The site on this CoA-binding protein from Myxococcota posed a problem of mixed chemistry. Its helices offered phenylalanines, valines and a methionine, which need nonpolar cover, but arginine and lysine stood close by, and the neighboring loops presented polar backbone. A binder had to bury the greasy surface without stranding the polar groups.

Target sequence: MTADRATIDELLAQERLLLMGASTDEKAFSRAVMRELLEKGYDVVPVNPHVEGPIEGREAYTDVAHVPGEVGAAIVMTSAEHAADAVRECLAAGVPRIWLHRGAGPGSVSDEAIALCREAGVPLVAGECPLMFVKEAGFVHRVHRFGKKVAGTLPQ

Starting binder, an 88-residue miniprotein: MREFYNLLESFLESGDKEQFRELLEIVVSKLDNMDPSVLSEDEKGMHQALKKTKEIVDNGGEVDENTYDFVFFFFQILYYLVEDILNQ

Modelled complex:
Amino acid sequence: MTADRATIDELLAQERLLLMGASTDEKAFSRAVMRELLEKGYDVVPVNPHVEGPIEGREAYTDVAHVPGEVGAAIVMTSAEHAADAVRECLAAGVPRIWLHRGAGPGSVSDEAIALCREAGVPLVAGECPLMFVKEAGFVHRVHRFGKKVAGTLPQ
Amino acid sequence: MREFYNLLESFLESGDKEQFRELLEIVVSKLDNMDPSVLSEDEKGMHQALKKTKEIVDNGGEVDENTYDFVFFFFQILYYLVEDILNQ
């Protein structure tokens, strides 16, 4: 079971968000997520240990400890195998709310990352994509338009 | 259409690799047979991303997480679109 809607709404009501695992590849899905959140007015702070410059025009950081100021939540878009380390980093920095994106592959968000969040007592969304809950996102509209064309080719 | 809907629902719930492959086969086949002039340049890019994903899966390769996340999201969108069609 992922999270109830109230937890999702609370996290998405936060204005400043960390994006853990924001890709250096501008075509990656995590970049599409970042762009949509920025379009909706979120202050998105990308964190990626391999970053060498701004991401989506925002100052990017190699780790959470270097991020100035407070954030309301973190969205973890790392692989499942790296999610626990990302969560540890966020919790050590005092991040009060965690969203664990559905990771690649079948079956699971990292059990260890979930356990860390529950032990810390922070609100947790696990196994959901933020784009499913952000209204009127431009990328969502483009994928929806594409999907309508595909659906139109299916047997009725 | 009901069968395709059931396959989408089952895959989105389970993450089953064979169901993922089956969905890619169906969707990429339909896109390959479309007149490409009905797709925007952005949509042609999505078609090629799906096609490359299908080739990787057909050859027993591993799909990187960013690509998988996009394709999963696309199948979620498609699931709701097909649901709307079935409820008309």

Each effect described here, like each structure, came from computation rather than measurement.

The binder's fourth helix initially ran along the site, with F73 among target F29, L131, M132, F139, V140 and V143. Its third helix faced target R142, F146 and K149, and its N-terminus met the target's tail. Each round mutated the reference, meaning the best design so far, which at first was the starting binder.

## Round 1: positions 72 and 76

F72Y/Q76R was predicted to be tolerated, ranking about level with the reference. On the fourth helix, R76 kept the glutamine's contact with target M132 and added a salt bridge to target E128, while Y72 lost the phenylalanine's contact with target R102. A gain and a loss may have cancelled, or neither may have mattered much. The reference was unchanged.

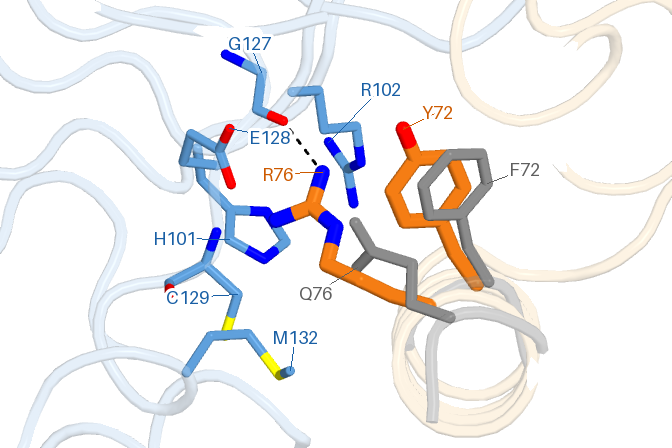
Q76R and F72Y near target R102, E128 and M132, with old side chains gray, new ones orange and target residues blue. The close-ups each come from a single predicted structure, whose polar contacts are dashed; the discussion ignores those that don't recur across predictions.

## Round 2: positions 66 and 72

N66D/F72Y ranked higher and became the reference. Near the start of the fourth helix, N66 had touched target A28; D66 also reached target F29 and hydrogen-bonded to its backbone. Y72 only grazed target G105. Since F72Y had brought no gain alongside Q76R, the aspartate was the likelier contributor, a carboxylate being a good acceptor for a backbone NH, though it was never tested alone.

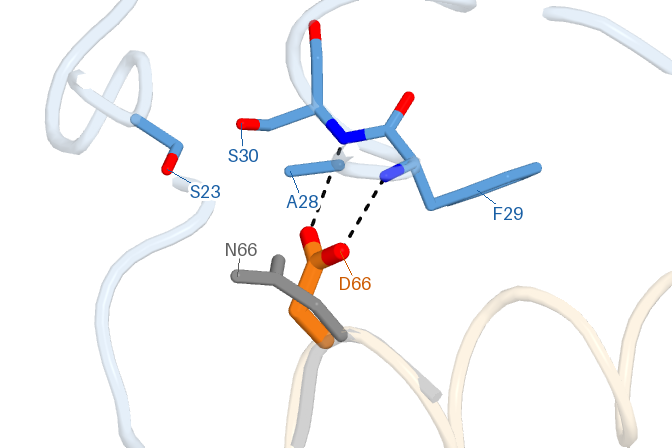
N66D beside target A28, F29 and S30.

## Round 3: positions 34 and 74

M34F/F74P was predicted to be severely damaging and was dropped. No reliable complex emerged. Loop residue M34 had only brushed target K149 and T153, whereas F74 had rested against target F146 and V150. Proline cannot donate a helical backbone hydrogen bond, so distortion of the fourth helix was a plausible cause.

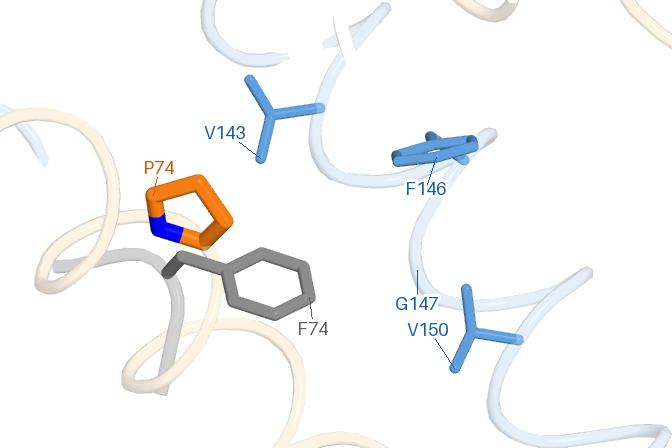
F74P near target V143, F146 and V150.

## Round 4: positions 73 and 78

With F73M/L78Q, predicted affinity was far lower, and the mutations were discarded. The binder's placement became uncertain. F73 had filled the nonpolar patch around target F29, M132 and F139, and L78 had covered target G147, V150 and A151. Trading a rigid ring for a flexible chain, and a leucine for a polar amide, could each have weakened the fourth helix's hold.

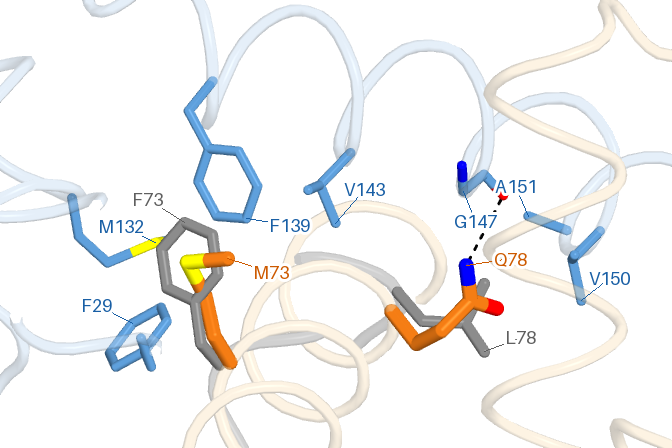
F73M and L78Q with target F29, M132, F139, V150 and A151.

## Round 5: positions 39 and 74

L39E/F74W ranked lower and was not kept. Loop residue L39 had leaned on target F146, which E39 scarcely reached. W74 added contacts with target V143 and G147 and a hydrogen bond to the V143 backbone, but elsewhere binder V27 lost target V150 and binder L50 lost target F146. The larger ring may have made its own contacts at its neighbors' expense.

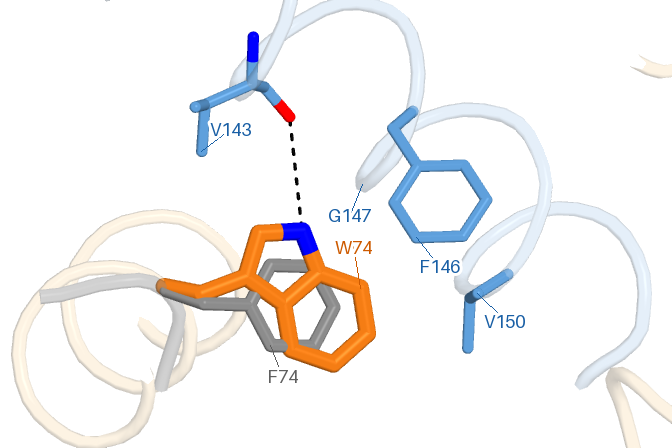
F74W against target V143, F146, G147 and V150.

## Round 6: positions 30, 43 and 74

K30Q/E43D/F74K was predicted to be advantageous, and all three mutations were carried forward. On the second helix, Q30 turned a simple contact with target T153 into a hydrogen bond and also met target L154. On the third, D43 preserved the salt bridge to target K149. K74 made only glancing contact with target V143 and F146, so an aromatic ring was evidently not required there.

Elsewhere, binder F70 gained target A28 and A32, binder M1 formed a backbone hydrogen bond with target Q156, and binder L39 left target F146. The benefit could not be assigned to any one mutation.

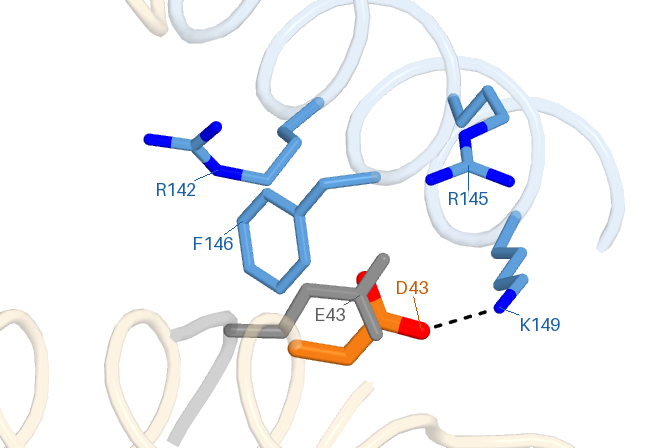
E43D near target R142, F146 and K149.

## Round 7: positions 78 and 81

L78R/L81V ranked far lower, leaving the reference in place. The complex could not be modelled with confidence. Both leucines had lain over target G147, whose lack of a side chain lets a helix approach closely. Arginine probably put bulk and charge into that tight space, while the shorter valine may have fallen short of target H144 and K148.

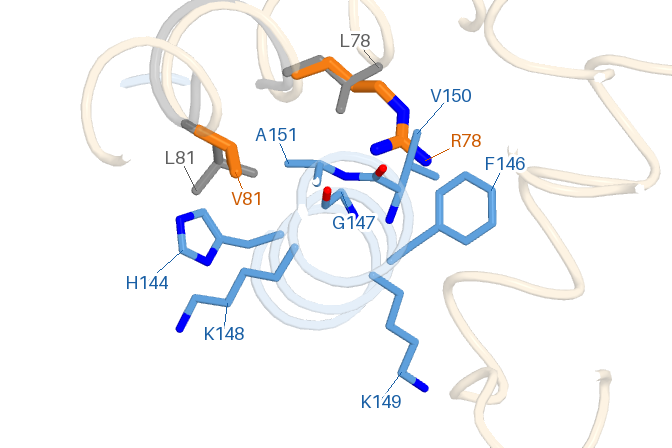
L81V and L78R laid onto the reference's pose, near target H144, G147, K148, V150 and A151.

## Round 8: positions 4 and 74

Predicted affinity was much lower for F4W/K74L, which was rejected. On the first helix, W4 touched target L154 as F4 had, and L74 settled against target F146. However, binder F70 lost target A28 and A32, and binder M46 lost target R142. These modest shifts did not explain so large a drop.

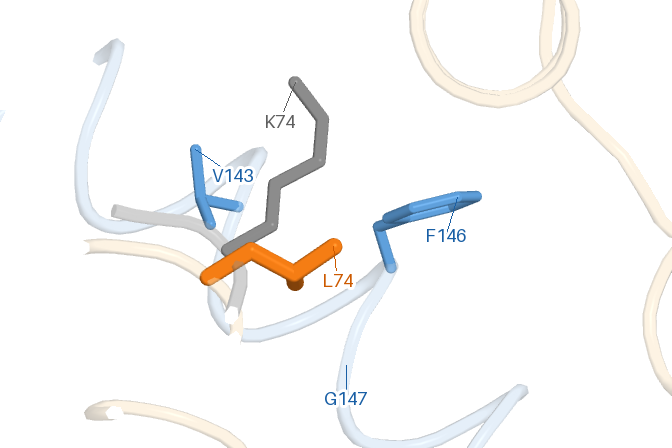
K74L beside target V143, F146 and G147.

## Round 9: positions 30 and 68

Q30Y/Y68T was predicted to be highly damaging and was set aside. It yielded no dependable binding geometry. Q30 had hydrogen-bonded to target T153, an arrangement that a bulky tyrosine might not reproduce. Y68 had covered target A104 and G105, and its replacement, the β-branched threonine, is a poor helix former. Either could have contributed.

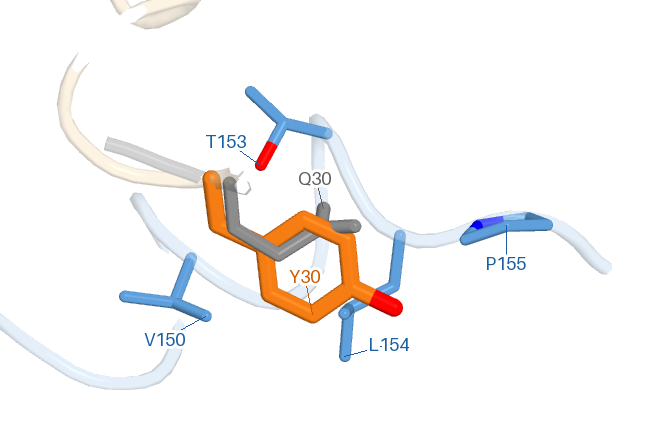
Q30Y near target T153, L154 and P155.

## Round 10: positions 13 and 73

E13P/F73E fell far down the ranking and was abandoned. No convincing pose was found. E13 had made no consistent target contact, although proline could have disturbed the first helix. Glutamate at 73 would have buried a charge among target F29, L131, M132 and V143, a costly exchange for an aromatic ring.

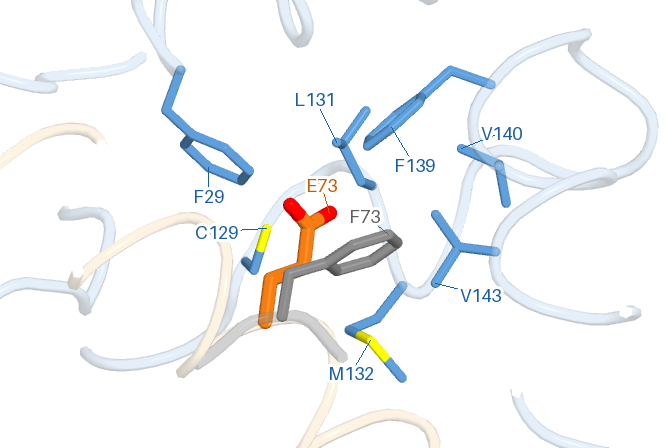
F73E laid onto the reference's pose, among target F29, L131, M132, F139 and V143.

## Round 11: positions 43 and 77

For D43E/I77N, predicted affinity was lower, so the reference stood. E43 made the same contacts as D43, including the salt bridge to target K149. On the fourth helix, I77 had touched target M132, V143 and H144, but N77 retained only V143. Lost nonpolar packing therefore seemed the likelier cause.

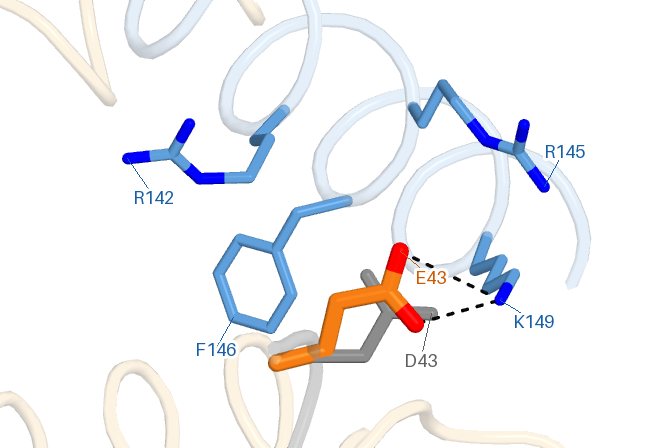
D43E near target R142, F146 and K149.

## Round 12: positions 69, 70 and 77

D69E/F70K/I77P ranked far below the reference and was not adopted. Its docking was unresolved. D69 had touched target F29, and F70 had sat among target A28, F29, A32 and F139. Losing that ring while putting proline into the same helix probably outweighed anything the longer acid did.

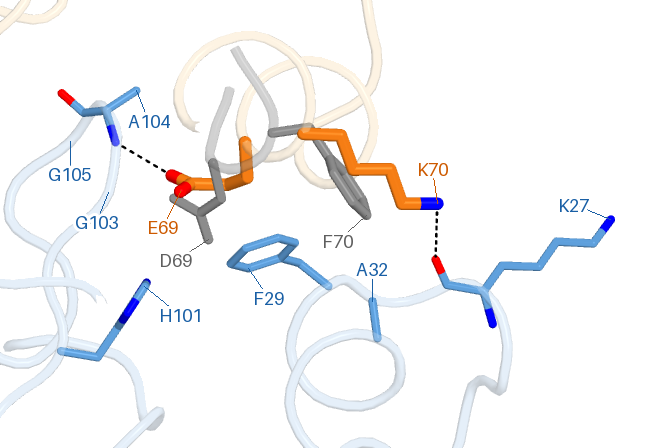
D69E and F70K near target F29, A32, G103 and A104.

## Round 13: positions 13, 42 and 72

E13R/D42S/Y72F was predicted to be very damaging, and none of it was retained. The binder had no well-defined position. Residue 13 lay outside the interface, and Y72, then against target R102, merely reverted to the starting phenylalanine. Removal of the salt bridge between binder D42 and target R142 was the most evident suspect, though it was not isolated.

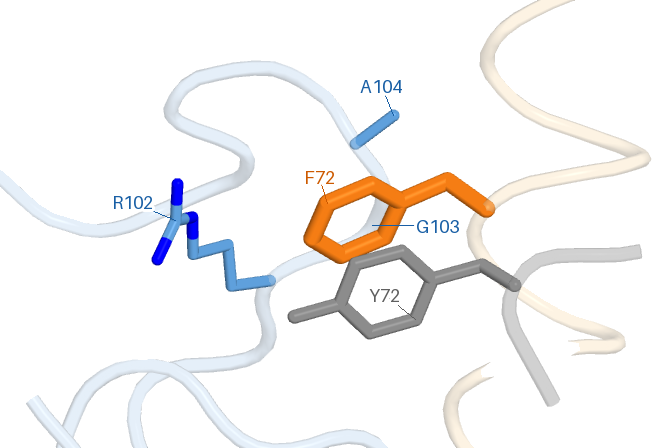
Y72F beside target R102, G103 and A104.

## Round 14: positions 50 and 70

L50Q/F70P gave a far lower predicted affinity and went no further. On the third helix, Q50 hardly reached target F146, which the leucine had covered. P70 kept target F29 but lost A28, A32 and F139, and binder D66 lost its hydrogen bond to the target backbone. Both mutations removed nonpolar cover, and proline may also have strained the helix.

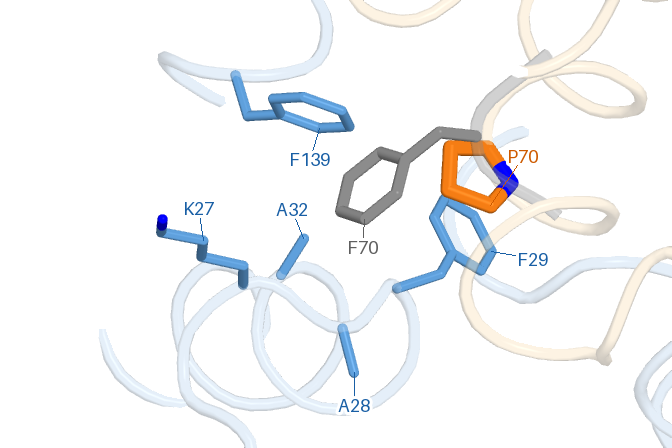
F70P near target A28, F29, A32 and F139.

## Round 15: positions 68 and 69

Y68S/D69E ranked higher and became the reference. S68 gave up most of the tyrosine's contact with target A104 and G105. E69 kept target F29, reached target G103 and hydrogen-bonded to the A104 backbone. Binder M34 and I85 also gained target V150 and A151, respectively.

The smaller serine may have cleared room for the longer acid to reach the loop. D69E had been in a much lower-ranked variant in round 12, and a small residue at 68 in another in round 9, suggesting that their companions mattered.

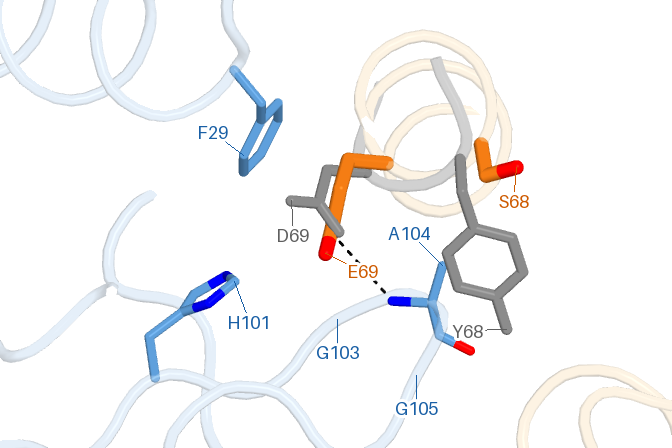
D69E and Y68S beside target F29, G103, A104 and G105.

## What the predictions favored

The best design overall carried K30Q/E43D/N66D/Y68S/D69E/F72Y/F74K. It ranked far higher than the starting binder, and its interface was predicted with confidence.

Final sequence: MREFYNLLESFLESGDKEQFRELLEIVVSQLDNMDPSVLSEDDKGMHQALKKTKEIVDNGGEVDEDTSEFVYFKFQILYYLVEDILNQ

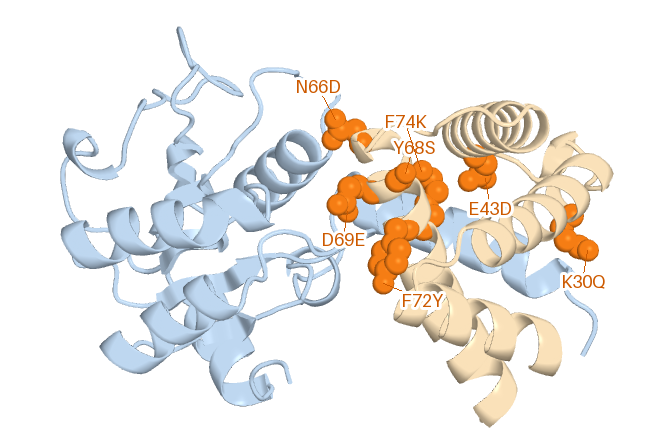
The final complex, with the target pale blue, the binder pale orange and side chains that differ from the start as orange spheres.

The predictions favored a nonpolar core on an unbroken fourth helix, though every comparison involved several mutations. Binder F70 and F73 supplied aromatic rings for the patch around target F29 and F139. Binder I77, L78 and L81 laid aliphatic chains along the target helix from V143 to A151, while binder L31, M46 and L50 covered target F146.

Around that core, the favored side chains were polar: acids at binder 42 and 43 for target R142 and K149, acids at 66 and 69 for the backbone of target F29 and A104, and glutamine at 30 for target T153. Serine at 68 and lysine at 74 served in the best design despite making little contact. The changes to avoid were helical prolines, polar or charged replacements at 50, 70, 73, 77 and 78, and loss of the acid at 42.